Side-chain changes in a nanobody modelled against a DUF6984 protein

The target was a DUF6984 domain-containing protein from Hymenobacteraceae, possibly a single domain of it: MTKRPIKEQELNLVKHLLQLTSKLNFDLTKFTTVIELEDGGMGSIRFINNKPARVYGTDLVQVEYIDEDKVPVLITVTIGNHQELFELEFWKVDFGKLLRNPNPSEITIKN

The starting binder was a nanobody (VHH): QVQLQESGGGSVQAGGSLKLSCAASGRFSDDTQIGWFRQAPGQDREFVATILGLTTTYYADSVKGRFTISRDNAKNTGYLQMNSLKPEDTAVYYCAAKEYIDRNRGVIETYWGQGTQVTVSS

Here is the predicted structure of the unmutated complex.
């Protein structure tokens, strides 16, 4: 997998999701390099750092987006085992590809 | 790598119930996504239900309130309880799973079962 800079849309979405929680203590200037997950085109990314043996820890915040084909997409910011931003995950409920990256205004809170 | 086997399909009268099972050859982790899909003759494959992690579920509107997805990770098995069945539920039902095969590389794979026939007669 190839490292790349985080896209502006991705960063804006992460900023928005973090503001929905009390966990606003992440310095996002340090989370600028990502890899794309091989998730079948759903668009998930992992934040890259130098910490060893990184694994998923917990979900921080989860929201919903309705894609262009009217299929719900669950969007989750996750925390790794070192208490660091781990992934921005897109889960399209029909296992399909993400058709358009959401803007923050298109997000609803999942109850 | 992971093989999925559906069971529990069959014929039932409208209003009846069936419980489908999806047994995996490997271990489901807590982050494995399990889904059920169906395909009627001449139709595209349709999403039915999914469970992400242990508790997050979503259902197609056509089955909401009648079907319940669940999982038992100790048995490496997913389930679809189908109640109040209607003739329009007649289809081949497929189990699917999505999971990491290499967490360090972030590689996620999707696996599909072979399908099980559900026939609901009026």
């Amino acid at each position: 997998m190839t490292k790349r800079p985080i896209k502006e849309q991705e960063l804006n979405l992460v900023k928005h999701l973090l503001q929905l929680t009390s966990k606003l203590n992440f310095d996002l200037t340090k989370f600028t390099t990502v890899i794309e997950l091989e998730d079948g085109g759903m668009g998930s990314i992992r934040f890259i750092n130098n910490k060893p043996a990184r694994v998923y820890g917990t979900d921080l915040v989860q929201v919903e987006y309705i894609d262009e084909d009217k299929v719900p997409v669950l969007i989750t910011v996750t925390i790794g085992n070192h208490q660091e931003l781990f992934e921005l995950e897109f889960w399209k409920v029909d296992f399909g590809k993400l058709l358009r990256n959401p803007n923050p205004s298109e997000i609803t809170i999942k109850n | 790598q992971v093989q999925l086997q559906e069971s529990g399909g069959g014929s039932v009268q409208a209003g009846g119930s069936l419980k489908l099972s999806c047994a995996a050859s490997g271990r489901f982790s807590d982050d494995t996504q399990i889904g059920w899909f169906r395909q009627a003759p001449g139709q595209d494959r349709e999403f039915v239900a999914t469970i992400l992690g242990l508790t997050t579920t979503y259902y197609a509107d056509s089955v909401k309130g009648r079907f319940t997805i669940s999982r038992d990770n100790a048995k490496n098995t997913g389930y679809l309880q189908m109640n109040s069945l209607k003739p329009e539920d007649t289809a081949v039902y497929y189990c699917a799973a999505k999971e990491y095969i290499d967490r360090n590389r972030g590689v996620i794979e999707t696996y599909w079962g072979q399908g099980t026939q559900v026939t609901v007669s009026s």

Residues were numbered sequentially along each chain, without an antibody numbering scheme. All structures and effects reported here were computed, and remain plausible but untested predictions.

The site comprised target strands bearing Arg46, Leu74, Glu87, Glu89 and Trp91, together with the loops at Leu37 to Met42 and Val93 to Gly96. The binder's CDR1, CDR2 and framework residues Phe37 and Phe47 met the stretch from target Trp91 to Phe95, while CDR3 reached toward target Glu38 and Arg46. Each mutant was built on and compared with the reference, the best design so far, which changed only when a mutant ranked better. Swaps always refer to binder residues.

The first mutant was Ala97→Pro + Val107→Glu, both in CDR3. Ala97 had grazed target Phe95, and Val107 had rested against target Glu38. The mutant ranked worse. The binder shifted, Pro97 only brushed target Trp91 and Phe95, and Glu107 found no stable partner. Repulsion from Glu38 or a backbone constrained by proline could each have been responsible.

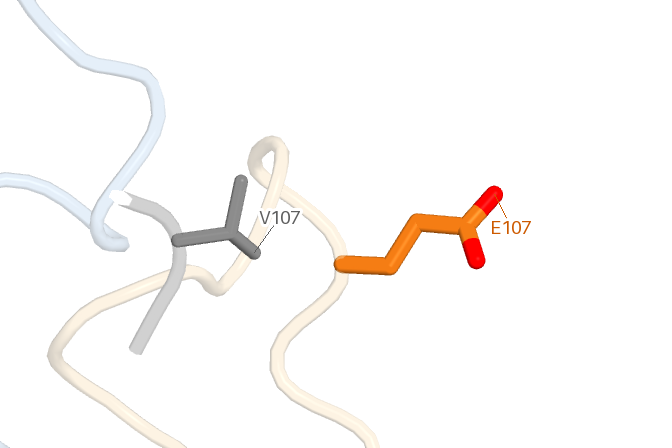
Val107→Glu, with the old binder laid onto the new pose and no target residue near enough to draw; close-ups show old side chains in gray, new ones in orange and target residues in blue. Dashes in these pictures mark polar contacts in a single prediction; some don't hold up in repeat predictions, and the text doesn't count them.

Tyr58→Arg replaced a CDR2 ring that lay against target Pro72 and Val93. This swap was predicted to be harmful. Arg58 gave up that packing and formed a salt bridge with target Glu64, while binder Trp112 met target Phe95. An exposed ion pair probably repaid less than the ring had contributed on a nonpolar patch.

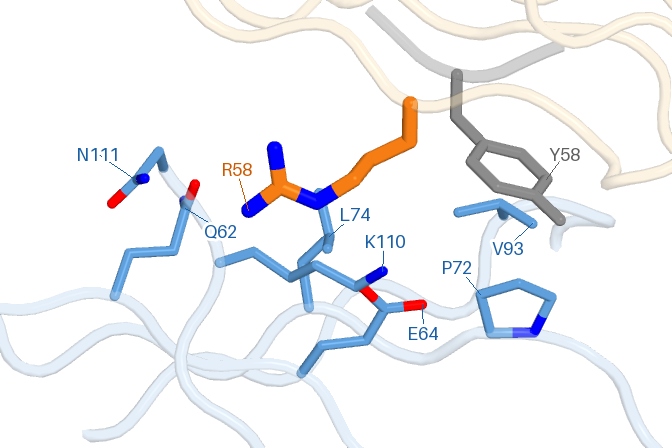
Tyr58→Arg with target Glu64, Pro72, Leu74 and Val93.

Tyr58→Asp put the opposite charge in place of the same ring, and it too ranked worse. Asp58 still touched target Pro72 and Val93, so contacts alone did not explain the result. A small carboxylate presumably covered these hydrophobic residues less well than an aromatic ring.

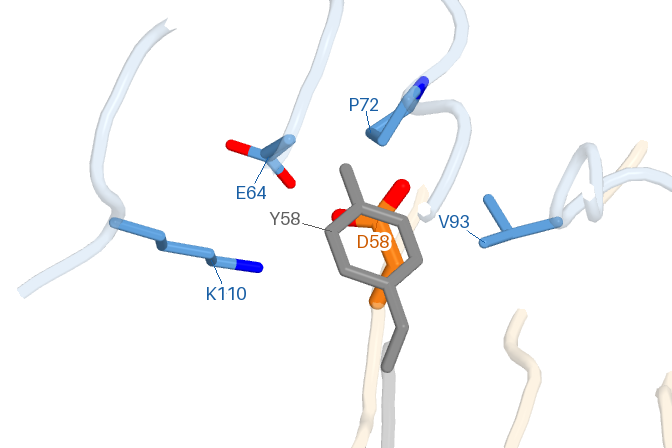
Tyr58→Asp with target Glu64, Pro72, Val93 and Lys110.

In Ile34→Ala + Lys98→Ile, the CDR1 isoleucine had only skirted target Phe95, whereas the CDR3 lysine had lain along target Met42 and Phe95. The pair ranked far worse, and the complex could not be modelled reliably. Shrinking residue 34, which usually points into a nanobody's core, may have loosened the fold, or branched Ile98 may have lacked the lysine's reach.

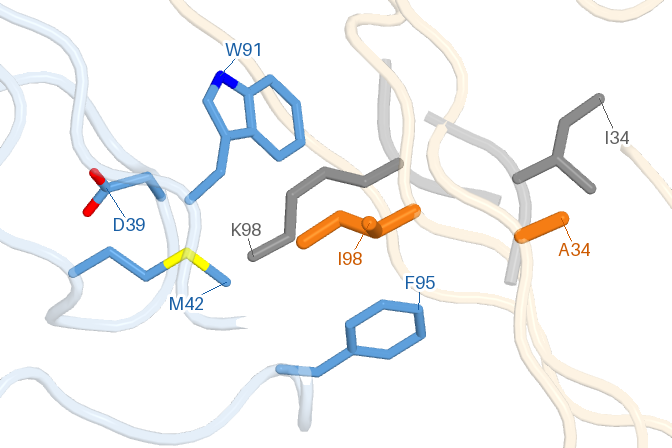
Ile34→Ala + Lys98→Ile with target Asp39, Met42, Trp91 and Phe95.

Thr50→Asp + Tyr100→Leu altered a CDR2 residue touching target Trp91 and a CDR3 residue hydrogen-bonded to target Glu87 and Glu89. The combination was predicted to be very harmful, leaving the binder's placement uncertain. It set a charge beside an aromatic ring and removed a hydrogen-bond donor, and either change might have been costly.

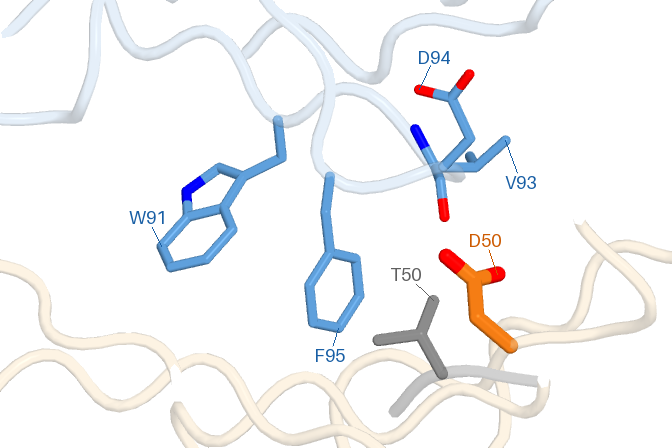
Thr50→Asp with target Trp91, Val93, Asp94 and Phe95.

Arg103→Ala shortened a CDR3 residue that made a backbone hydrogen bond to target Arg46 while holding a like charge near it. The swap was predicted to be harmless, with the ranking about level. Ala103 merely brushed target Val55, but binder Arg105 took over the bond to Arg46 and leaned on target Tyr56. The loop appeared able to compensate. Arg103 was retained.

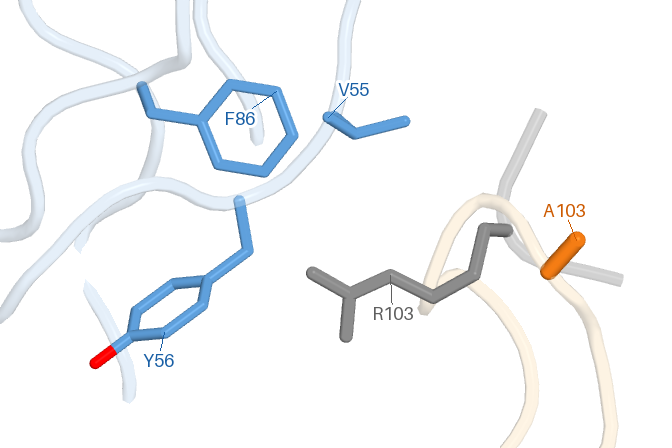
Arg103→Ala with target Val55, Tyr56 and Phe86.

Gly35→Arg added a long, charged side chain at the end of CDR1, where glycine had made only glancing contact with target Phe95. It ranked far worse, and no dependable binding arrangement emerged. The glycine had probably mattered for the room it left, which could accommodate the phenylalanine ring.

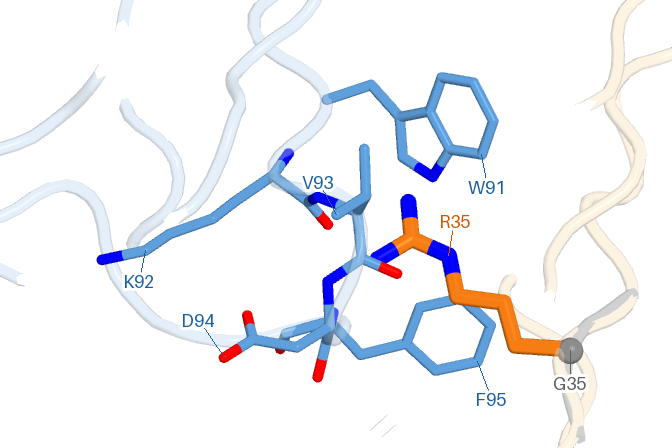
Gly35→Arg, laid onto the earlier design's pose, with target Trp91 to Phe95.

Tyr58→Arg + Arg105→Lys again removed the ring from target Pro72 and Val93, and also changed a CDR3 residue lightly touching target Met1, Ile35 and Arg46. The result ranked worse. Arg58 now lay against target Leu74, Lys105 stayed peripheral, and binder Phe47 lost target Asp94. Since Tyr58→Arg had been harmful alone, it was the likelier cause.

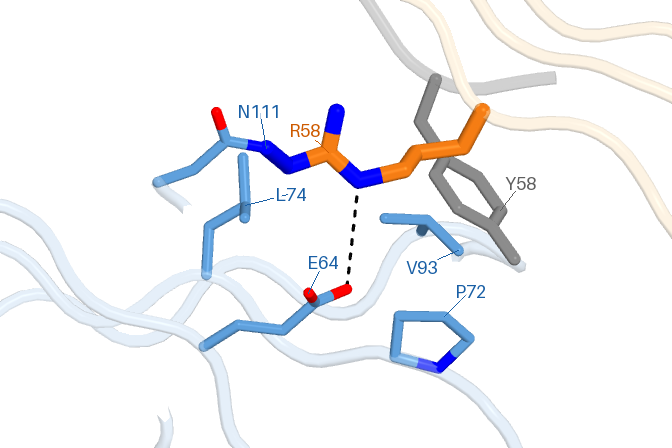
Tyr58→Arg with target Glu64, Pro72, Leu74 and Val93.

Gly35→Ile + Leu52→Tyr enlarged both the glycine bordering target Phe95 and a CDR2 leucine that contacted target Trp91. This mutant ranked far worse and had no trustworthy placement. Crowding at position 35 would agree with the arginine result, although the tyrosine may also have been too large.

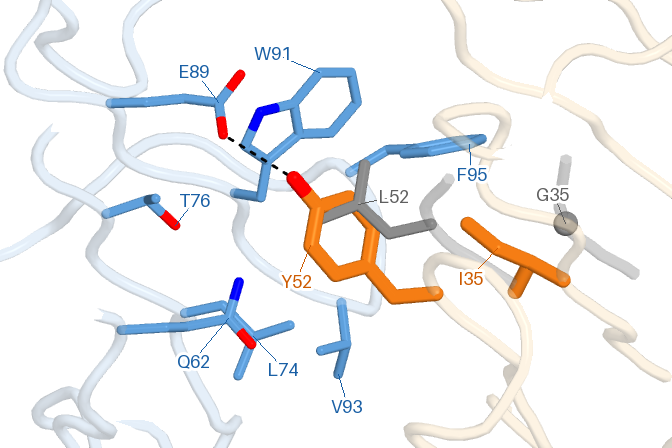
Gly35→Ile + Leu52→Tyr with target Leu74, Trp91, Val93 and Phe95.

Tyr100→Asp exchanged the residue bonded to target Glu87 and Glu89 for a short acid. The prediction was that this would be harmful. Asp100 kept no lasting contact with the target. A carboxylate could not donate the lost hydrogen bonds and was likely repelled by the glutamates.

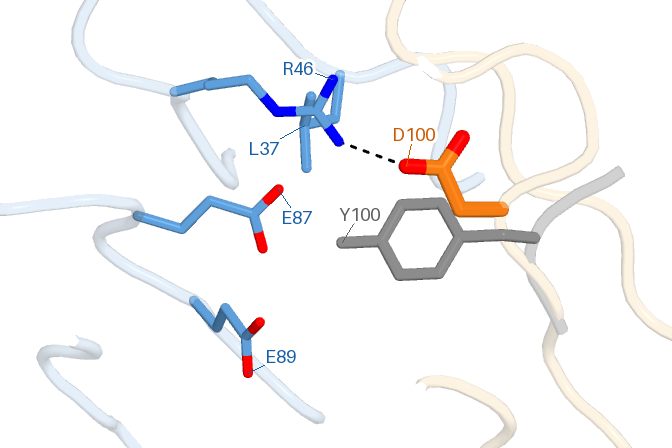
Tyr100→Asp with target Leu37, Arg46, Glu87 and Glu89.

Thr50→Tyr + Arg105→Trp introduced aromatic rings where threonine had met target Trp91 and arginine had skimmed target Met1, Ile35 and Arg46. Together they were predicted to be very harmful, and the model did not settle on a credible complex. Tight space around position 50 was a plausible cause, but the tryptophan could not be excluded.

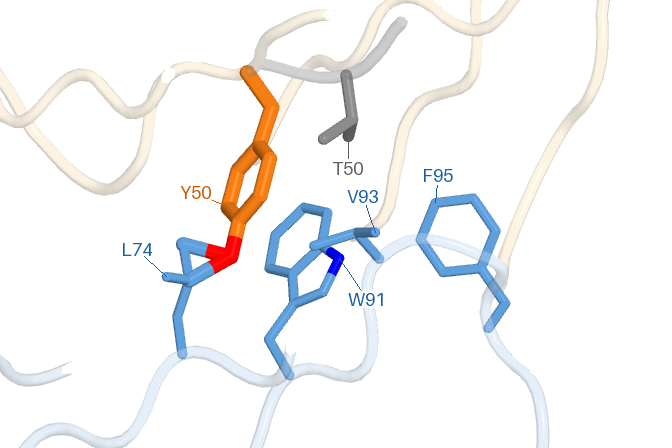
Thr50→Tyr with target Leu74, Trp91, Val93 and Phe95.

Ile34→Phe enlarged the CDR1 residue at the fringe of target Phe95. The mutant ranked about the same and was not kept. Phe34 had no persistent target contact. Binder Lys98 gained a hydrogen bond to the target Phe95 backbone and Asn104 reached target Val55, while Gly106 and Ile108 lost their backbone bonds to target Glu38. These indirect changes may have roughly cancelled.

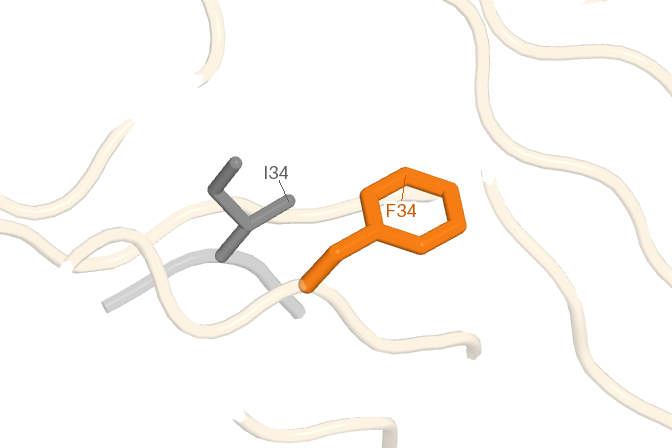
Ile34→Phe, with no target residue close enough to be drawn.

Tyr100→Ile placed an uncharged, branched side chain at the position bonded to target Glu87 and Glu89. It ranked worse. Ile100 lost those bonds and only grazed target Trp91. With the aspartate result, this suggested that the position needed tyrosine's reach and hydroxyl, and that simply avoiding a negative charge was insufficient.

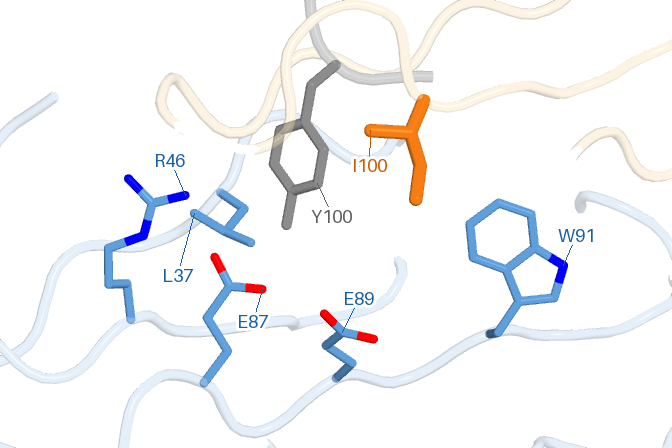
Tyr100→Ile with target Arg46, Glu87, Glu89 and Trp91.

Lys98→Arg preserved the charge of the CDR3 residue lying on target Met42 and Phe95. The mutant ranked better and became the reference. Arg98 kept both partners, added packing on target Trp91 and hydrogen-bonded to the backbone of target Lys92. Target Val93 also traded binder Phe47 for Thr50 and Leu52. The flat guanidinium group probably suited this spot because it could lie against aromatic rings while donating hydrogen bonds.

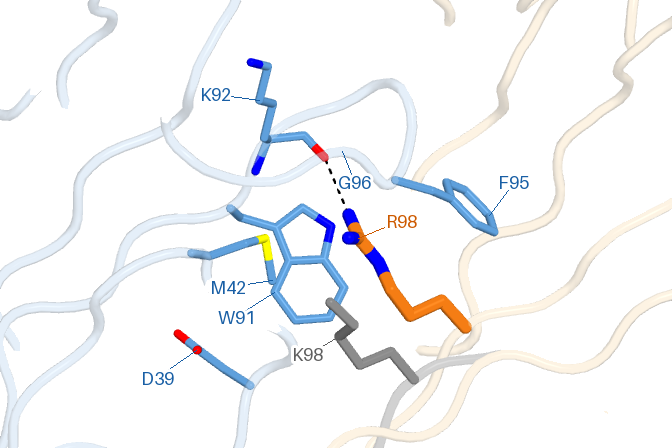
Lys98→Arg with target Met42, Trp91, Lys92 and Phe95.

Ile108→Gln made a CDR3 residue polar where it paired backbones with target Glu38 and contacted target Asp39 and Trp91. This was predicted to be harmful. Gln108 retained all these contacts, so they offered no direct explanation, though binder Leu52 lost target Val93 and Arg103 lost target Tyr56. An amide may have suited the space beside the tryptophan less well than a branched hydrocarbon.

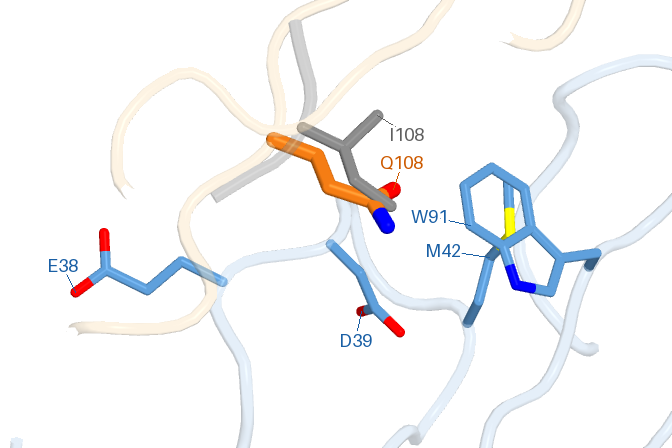
Ile108→Gln with target Glu38, Asp39, Met42 and Trp91.

Leu52→Ile changed only the branching of a CDR2 residue that, in the current reference, sat against target Val93. The swap was predicted to be helpful and was carried forward. Ile52 contacted target Leu74 and Trp91 instead, and binder Thr32 also reached Trp91. Binder Gln33 moved its hydrogen bond from Trp91 to the target Lys92 backbone, while Arg98 lost its bond to Lys92 and Tyr100 its bond to target Glu89. A closer hydrophobic fit apparently outweighed those losses.

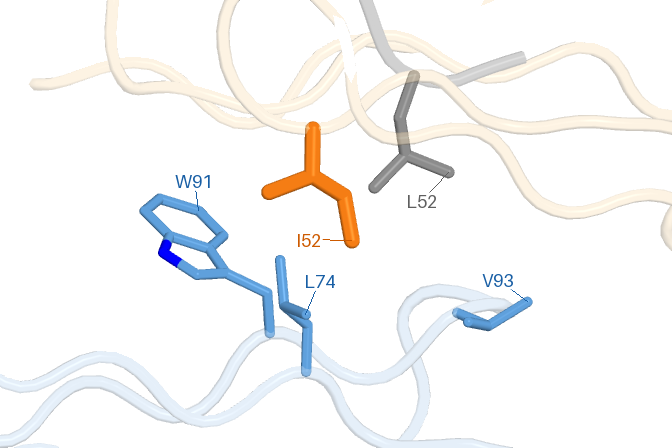
Leu52→Ile with target Leu74, Trp91 and Val93.

Ala97→Tyr put a large ring at a CDR3 position in marginal contact with target Phe95. The mutant ranked worse. Tyr97 came no closer to engaging the target, and binder Thr32 lost target Trp91. The added bulk may have disturbed the neighbouring loop without contributing any interface of its own.

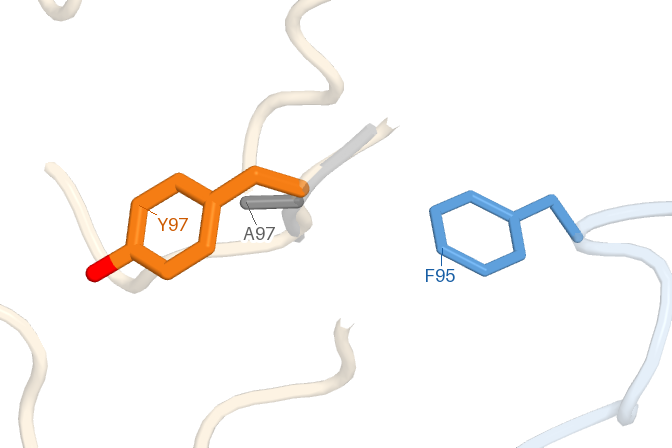
Ala97→Tyr with target Phe95.

Arg105→Ser + Ile108→Val shortened two CDR3 side chains. Arg105 had by then formed a salt bridge with target Glu38, and Ile108 paired with the Glu38 backbone and touched target Asp39. The mutant ranked better, and both swaps entered the reference. Ser105 only brushed target Met1 and Arg46, while Val108 kept the isoleucine's contacts and added target Trp91. Binder Arg98 exchanged a bond to the target Asp39 backbone for bonds to the Lys92 and Phe95 backbones, and Tyr100 regained target Glu89. Smaller side chains may have let the loop seat more closely, but neither swap could be credited separately.

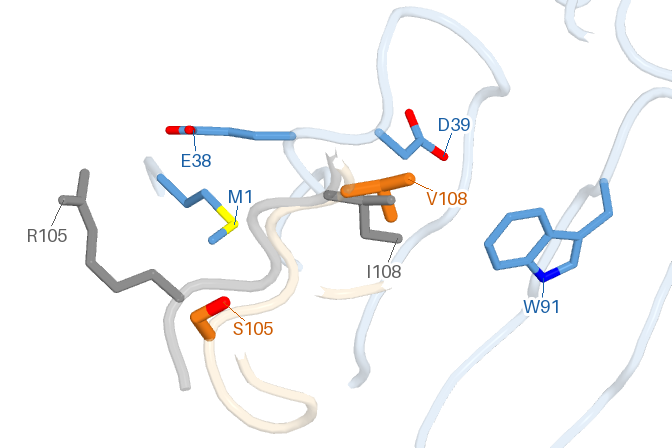
Arg105→Ser + Ile108→Val with target Met1, Glu38, Asp39 and Trp91.

Val107→Ile slightly lengthened the CDR3 side chain resting on target Glu38. It was predicted to be harmless, with essentially no change in ranking, and was not adopted. Ile107 made the same contact, so the extra carbon seemed to find nothing further to cover.

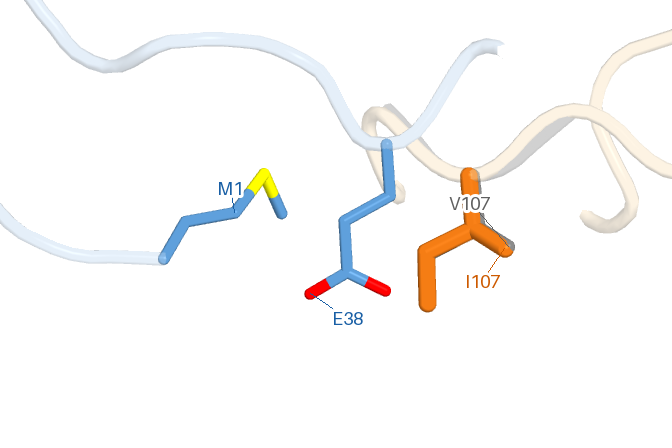
Val107→Ile with target Met1 and Glu38.

The best design overall therefore carried Leu52→Ile + Lys98→Arg + Arg105→Ser + Ile108→Val. It ranked far better than the start, and its interface was predicted with confidence.

Its sequence was: QVQLQESGGGSVQAGGSLKLSCAASGRFSDDTQIGWFRQAPGQDREFVATIIGLTTTYYADSVKGRFTISRDNAKNTGYLQMNSLKPEDTAVYYCAAREYIDRNSGVVETYWGQGTQVTVSS

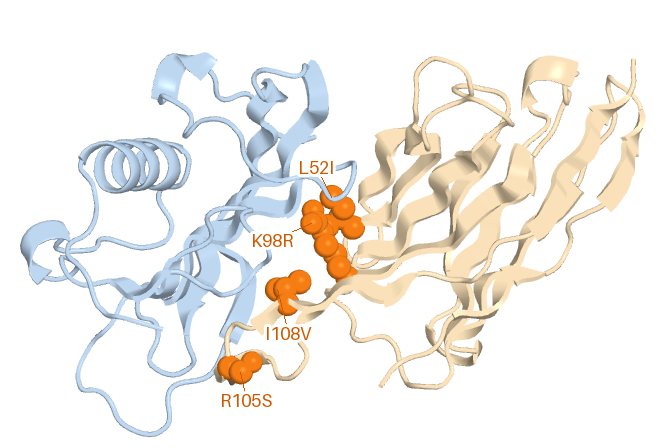
The whole final complex, with the target in pale blue, the binder in pale orange and side chains that differ from the start as orange spheres.

Taken together, the predictions favored a binder that enclosed target Trp91, Val93 and Phe95 without crowding them. Binder Gln33, Phe37, Phe47, Thr50, Ala96 and Thr110 lined this region, and Gly35 appeared to leave necessary space. Position 98 favored arginine, which combined aromatic packing with bonds to the target backbone, and position 52 favored isoleucine against target Leu74 and Trp91. Tyrosine was preferred both at 58, over target Pro72 and Val93, and at 100, where it could donate a hydrogen bond to target Glu89. Along the backbone pairing with target Glu38, the favored residues at 107 and 108 were compact, branched and hydrophobic. Arg103 finally formed salt bridges with target Glu87 and Glu89, although it had been dispensable in the starting design.

The predictions argued against a large side chain at binder position 35, a charge at 58, an acid or aliphatic residue at 100, a bulky ring at 97 and a polar amide at 108. Acid or bulk at 50 and acid at 107 were also suspect, though tested only alongside other swaps. In the modelled complexes, a well-fitting shape around the target's hydrophobic residues generally counted for more than an added salt bridge at the edge.